# Mutating a nanobody against a RelE/ParE family toxin

A tyrosine on a strand stood out in this binding site, which was otherwise built largely from helices and an acidic loop. The target was a type II toxin-antitoxin system RelE/ParE family toxin from Pseudomonadota, possibly just one domain of it, and the binder was a 115-residue nanobody.

Target sequence: MSVFKTKLFHDWQKKEDIPDKSLCSAIDEMSRGLIDANLGGGLVKKRIARPGAGKSSGFRTLLATNKNDKWFFVYGFAKNDRDNIENQEIQALKKLAAVLLGMDVIAINKLLADKELKEICKYEK

Starting nanobody: QVQLQESGGGLVQPGGSLRLSCAASGSSISHGIVGWYRQPPGKQREWVATIIPLGVPAYADSVKGRFAISRDNAKNTVYLQMNDLKPEDTAVYYCNALQVGRRSWGQGTQVTVSS

Every structure and every effect on binding here was computed, and none was measured. Numbering runs sequentially along each chain and follows no antibody scheme.

In the starting model, binder I33 in CDR1 lay against that tyrosine, target Y75. CDR2 covered the target helix bearing A92, L93 and L96, while CDR3 reached the target's D81–E86 loop. Each candidate was made from the best design so far, called the reference, and compared with it.

## 1. G32V/A58V/G101N

As far as binding the target went, G32V/A58V/G101N was predicted to be highly detrimental. In the reference, binder G32 grazed target L8, binder A58 rested on target A92, and binder G101 lay near target W12, D81 and D83. The candidate could not be placed reliably. Each mutation enlarged a small residue, so crowding was plausible, but none could be singled out.

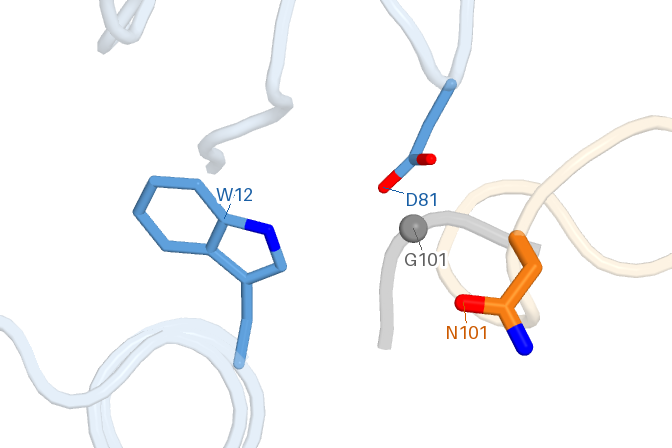
G101N near target W12 and D81, with the old side chain gray, the new one orange and target residues blue. These views use one predicted model apiece and draw its polar contacts as dashes; the discussion ignores those that don't recur across predictions.

## 2. P53S

The computed effect of P53S on affinity was beneficial. In CDR2, the proline had touched target L8, whereas the serine met target L96, and binder framework residue Y37 gained a hydrogen bond to target E89. Removing the rigid ring may have let the loop settle against the helix. P53S became the reference.

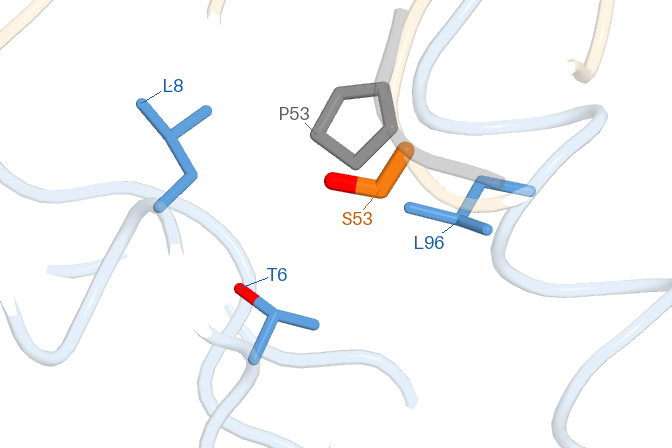
P53S with target T6, L8 and L96.

## 3. L54F

Swapping in L54F left a much weaker predicted binder. This CDR2 leucine had nestled among target L96, L100, L111 and E116. Phenylalanine kept those neighbours and added target V99, but the pose shifted. Binder I52 lost target L93, binder I33 and Y37 lost target E89, and binder R103 came close to the like-charged target R82. The ring apparently fitted only by displacing the rest of the interface.

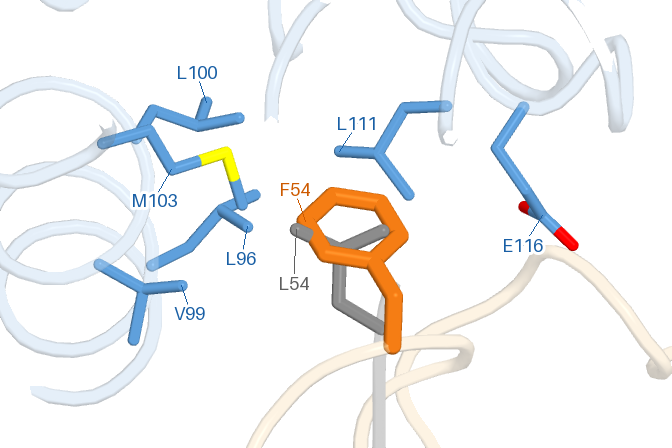
L54F among target L96, V99, L100, L111 and E116.

## 4. S53L

With S53L in place, the binder was predicted to underperform the reference. Leucine retained serine's contact with target L96 and added target T6. However, neighbouring binder L54 lost target E116, and binder V100 lost target D11. The extra bulk probably disturbed more than it contributed.

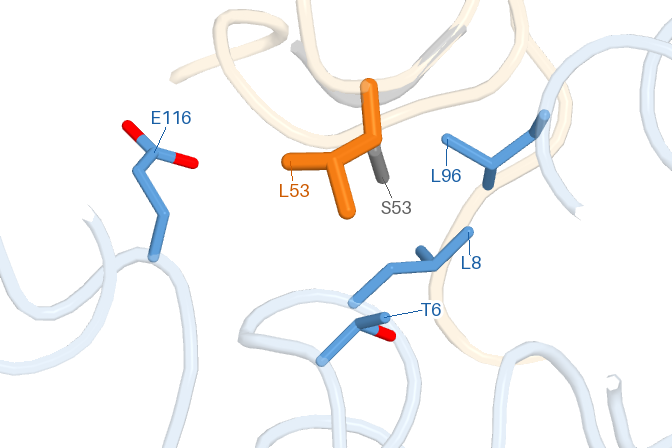
S53L with target T6, L8, L96 and E116.

## 5. I52F

The I52F variant was dropped, as it was expected to bind far worse. Binder I52 in CDR2 had sat against target A92, L93 and L96, and with phenylalanine no dependable complex emerged. This hydrophobic helix face seemed to lack room for an aromatic ring at that spot.

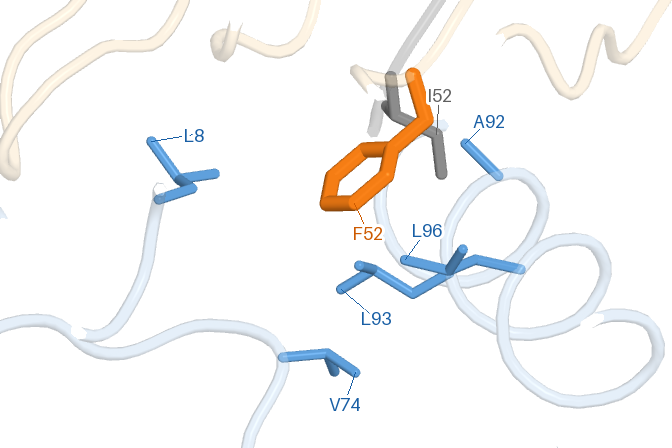
I52F beside target L8, A92, L93 and L96.

## 6. H31R/V100S

For modelled binding, H31R/V100S was beneficial. In CDR1, H31 had touched target K7 and hydrogen-bonded to target E116, whereas arginine formed a salt bridge with target D11. In CDR3, serine stayed against target K15 but gave up valine's backbone hydrogen bond to it and its contact with target D11.

Binder G101 gained backbone-to-backbone hydrogen bonds with target R82 and D83, and binder L98 traded target Y75 for E89. The new charge pair or the reseated CDR3 could have explained the gain. Both mutations were carried forward.

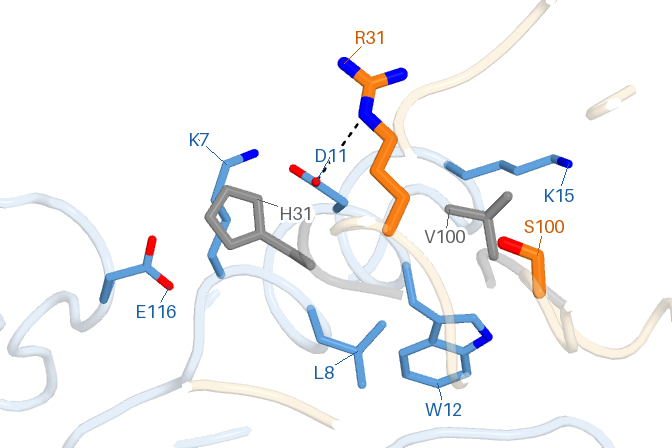
H31R and V100S with target K7, D11, K15 and E116.

## 7. G32M

The predicted effect of G32M on affinity was strongly detrimental. Methionine only brushed target L8, as glycine had, while binder G101 lost its backbone hydrogen bond to target R82. So small a contact change hardly explained the result. This part of CDR1 may have needed glycine's backbone freedom or its lack of bulk.

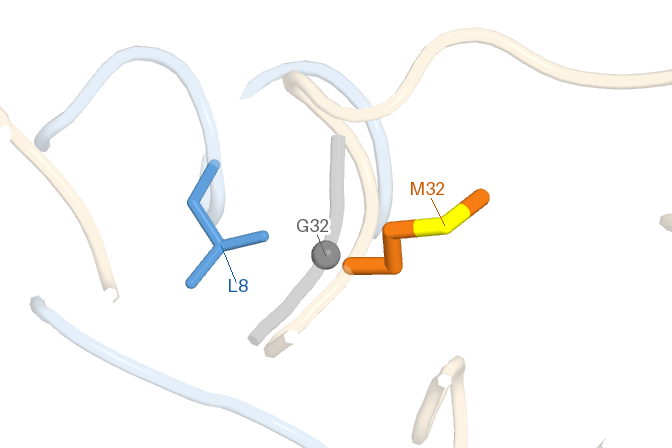
G32M next to target L8.

## 8. R31K/I52V/A58S

Introducing R31K/I52V/A58S gave a stronger predicted binder. Lysine still touched target D11, though without arginine's salt bridge. Valine reached target L96 as well as A92 and L93, which isoleucine had covered in the reference, and serine kept alanine's contacts with target A92 and K95. Binder I33 also picked up target L93.

A closer fit along the helix may have outweighed the lost salt bridge, although no mutation was isolated. This candidate became the reference.

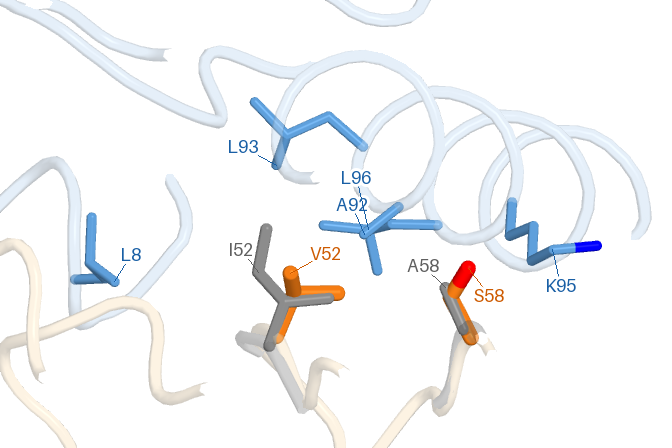
I52V and A58S against target A92, L93, K95 and L96.

## 9. T50N/G101S

Carrying T50N/G101S, the binder appeared in the model to fall short of the reference. In CDR2, threonine's contact with target A92 gave way to an asparagine hydrogen bond with the backbone of target Q88. In CDR3, serine touched target D81 and made a backbone hydrogen bond to target N84, but glycine's pairing with target R82 and D83 disappeared. Binder V52 also lost target L93. The new polar contacts seemed a poor exchange.

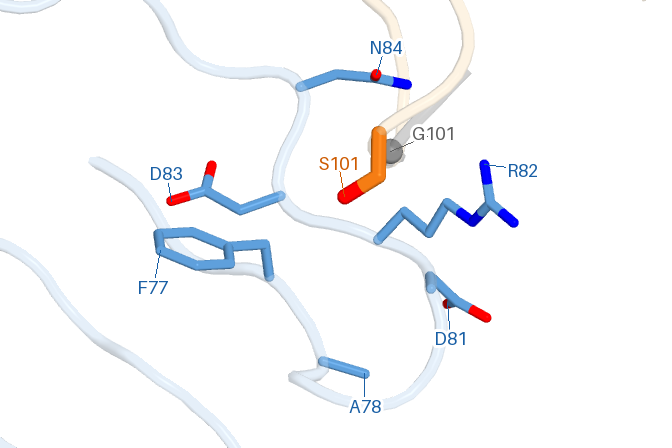
G101S beside target D81, R82, D83 and N84.

## 10. S30Y/L54W/S58D

S30Y/L54W/S58D was discarded, with far poorer binding predicted. Binder S30 had skimmed target K7 and L8, L54 had occupied the target's leucine cluster, and S58 had met target A92 and K95. The candidate had no trustworthy docking position. Tryptophan was a reasonable suspect, given how L54F had fared, but the tyrosine and the new negative charge could also have contributed.

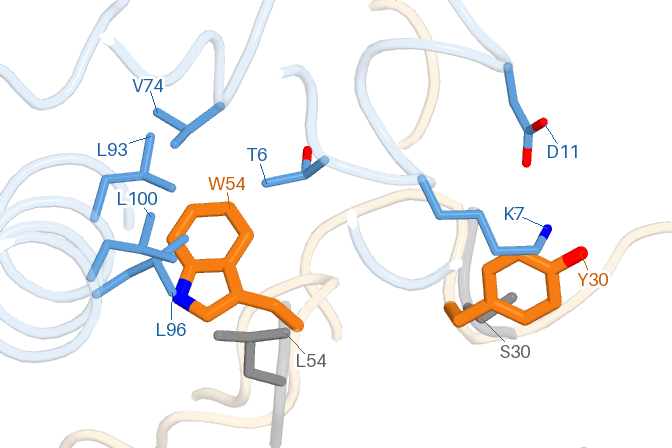
L54W and S30Y, laid onto the earlier design's pose, near target K7, D11, L96 and L100.

## 11. P57I

Where target binding was concerned, P57I was computed to be neutral. Both residues made only glancing contact with target K95, so this CDR2 side chain probably mattered little to the interface. The reference kept its proline.

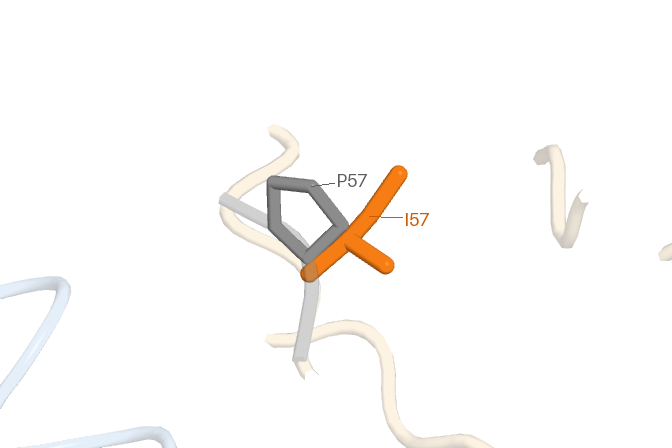
P57I, with no target residue close enough to be drawn.

## 12. V52I/V56W/R103H

The expected effect of V52I/V56W/R103H on affinity was severely detrimental, and the binder's placement became uncertain. Binder R103 in CDR3 had formed salt bridges with target E86 and E89 and hydrogen bonds involving target D83 and N84. Histidine, shorter and mostly uncharged, was unlikely to replace them. Tryptophan might also have crowded target K95, L96 and V99, where binder V56 had fitted. Isoleucine at 52 had been tolerated earlier and seemed the least likely cause.

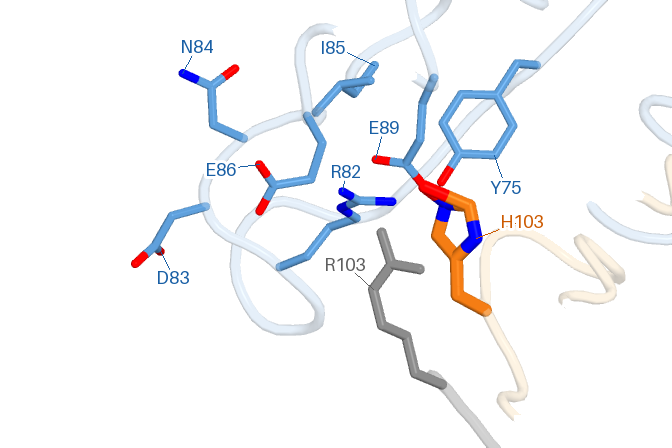
R103H with target D83, N84, E86 and E89.

## 13. G32W/I33H/G101K

Swapping in G32W/I33H/G101K produced a far weaker binder by prediction, with no credible bound arrangement. Binder I33 had bridged target Y75, E89 and L93, a largely hydrophobic seat less suited to histidine. Large side chains also replaced the glycine beside target L8 and the one paired with target R82 and D83. Any of these could have done the damage.

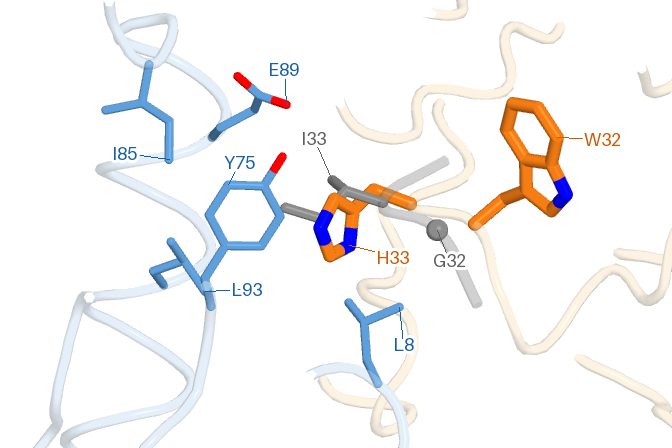
I33H and G32W with target L8, Y75, E89 and L93.

## 14. S53Y/R102L

With S53Y/R102L, the modelled binder trailed the reference. Tyrosine left target L96, kept T6, and spread onto K7, L8 and E116, hydrogen-bonding to K7 and E116. Meanwhile, binder L54 lost target L100 and E116, and binder K31 lost target D11. In CDR3, leucine removed arginine's like-charge approach to target R82 but made no lasting contact itself. As with S53L, bulk at 53 may have unseated L54, though R102L could have shared the blame.

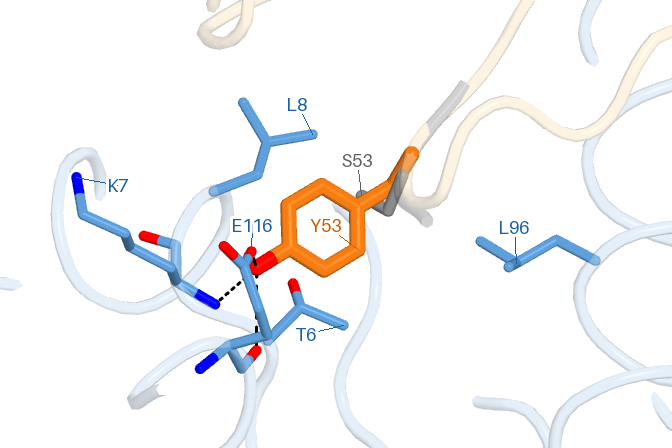
S53Y with target T6, K7, L8, L96 and E116.

## 15. G101N/R103N

The G101N/R103N variant was set aside, its predicted binding much worse. Binder N101 made backbone hydrogen bonds to target Y75 and R82 in place of glycine's pairing with R82 and D83. Binder N103 hydrogen-bonded to target E86 and E89, but arginine's salt bridges and its hold on D83 and N84 were gone.

The pose moved, taking binder I33 off target Y75 and E89, and binder W47 off target Q88. A new salt bridge from binder K31 to target D11 evidently did not compensate.

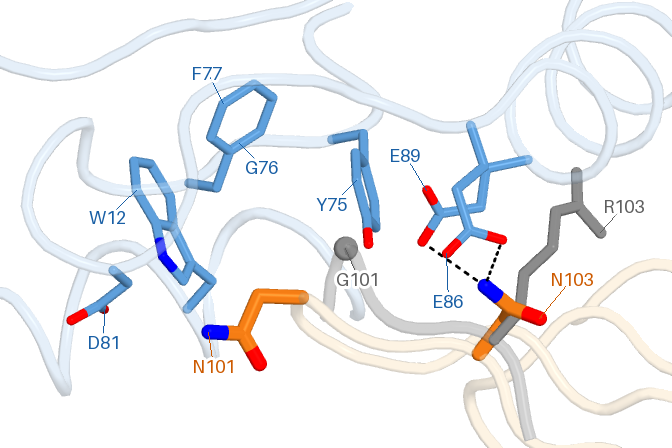
R103N and G101N, with the old binder laid onto the new pose, near target Y75, D81, E86 and E89.

## 16. L54Q/S100T/R103D

In terms of predicted binding, L54Q/S100T/R103D was very detrimental, and no reliable complex was obtained. Aspartate put a negative charge where arginine had paired with target E86 and E89, while glutamine offered a polar group to the target's leucine cluster. Both looked like mismatches. Threonine, replacing the serine against target K15, was a milder change whose effect could not be separated.

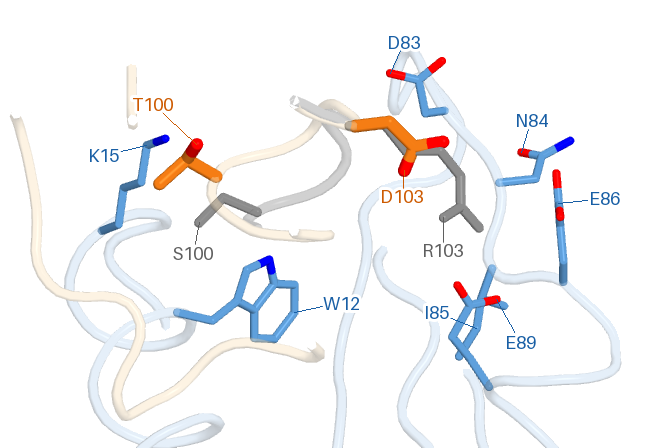
R103D and S100T, laid onto the earlier design's pose, with target K15, D83, E86 and E89.

## 17. I33V/L98I

The modelled effect of I33V/L98I on affinity was sharply detrimental. Binder V33 kept target Y75 but lost E89 and L93, and binder I98 in CDR3 kept target E89 but lost I85. Binder K31, Y37 and V52 also lost their contacts with target D11, Q88 and L93, respectively. Although both swaps were conservative, reach and branching appeared to matter here.

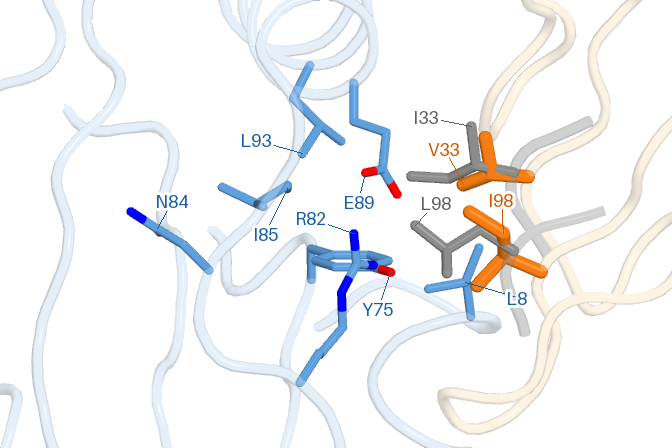
L98I and I33V with target Y75, I85, E89 and L93.

## What the predictions favored

The best design overall was candidate 8, which differed from the start by H31K/I52V/P53S/A58S/V100S. It was predicted to bind far better than the start, with a confidently modelled interface.

Final sequence: QVQLQESGGGLVQPGGSLRLSCAASGSSISKGIVGWYRQPPGKQREWVATIVSLGVPSYADSVKGRFAISRDNAKNTVYLQMNDLKPEDTAVYYCNALQSGRRSWGQGTQVTVSS

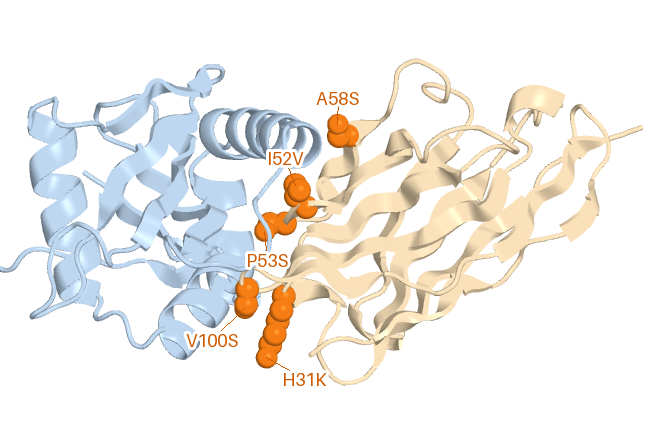
The whole final complex, with the target pale blue, the binder pale orange and side chains that differ from the start as orange spheres.

On the target's A92–L100 stretch, the predictions favored modest aliphatic side chains, namely binder V52, L54 and V56, supported by small polar S53 and S58. Binder I33 and L98 covered the neighbouring surface around target Y75, I85 and E89, while framework Y37 and W47 held target Q88.

The acidic loop appeared to want arginine at binder 103, facing target E86 and E89, and glycine at 101 for backbone pairing. Lysine or arginine at binder 31 suited target D11. These preferences rested on combined mutations and were less certain.

The single mutations argued against aromatic rings at binder 52 and 54, bulk at 53, and replacing G32, while position 57 tolerated a change. Overall, the predictions favored compact side chains that kept the helix and loop contacts in place together, and disfavored larger ones that gained a local contact at their neighbours' expense.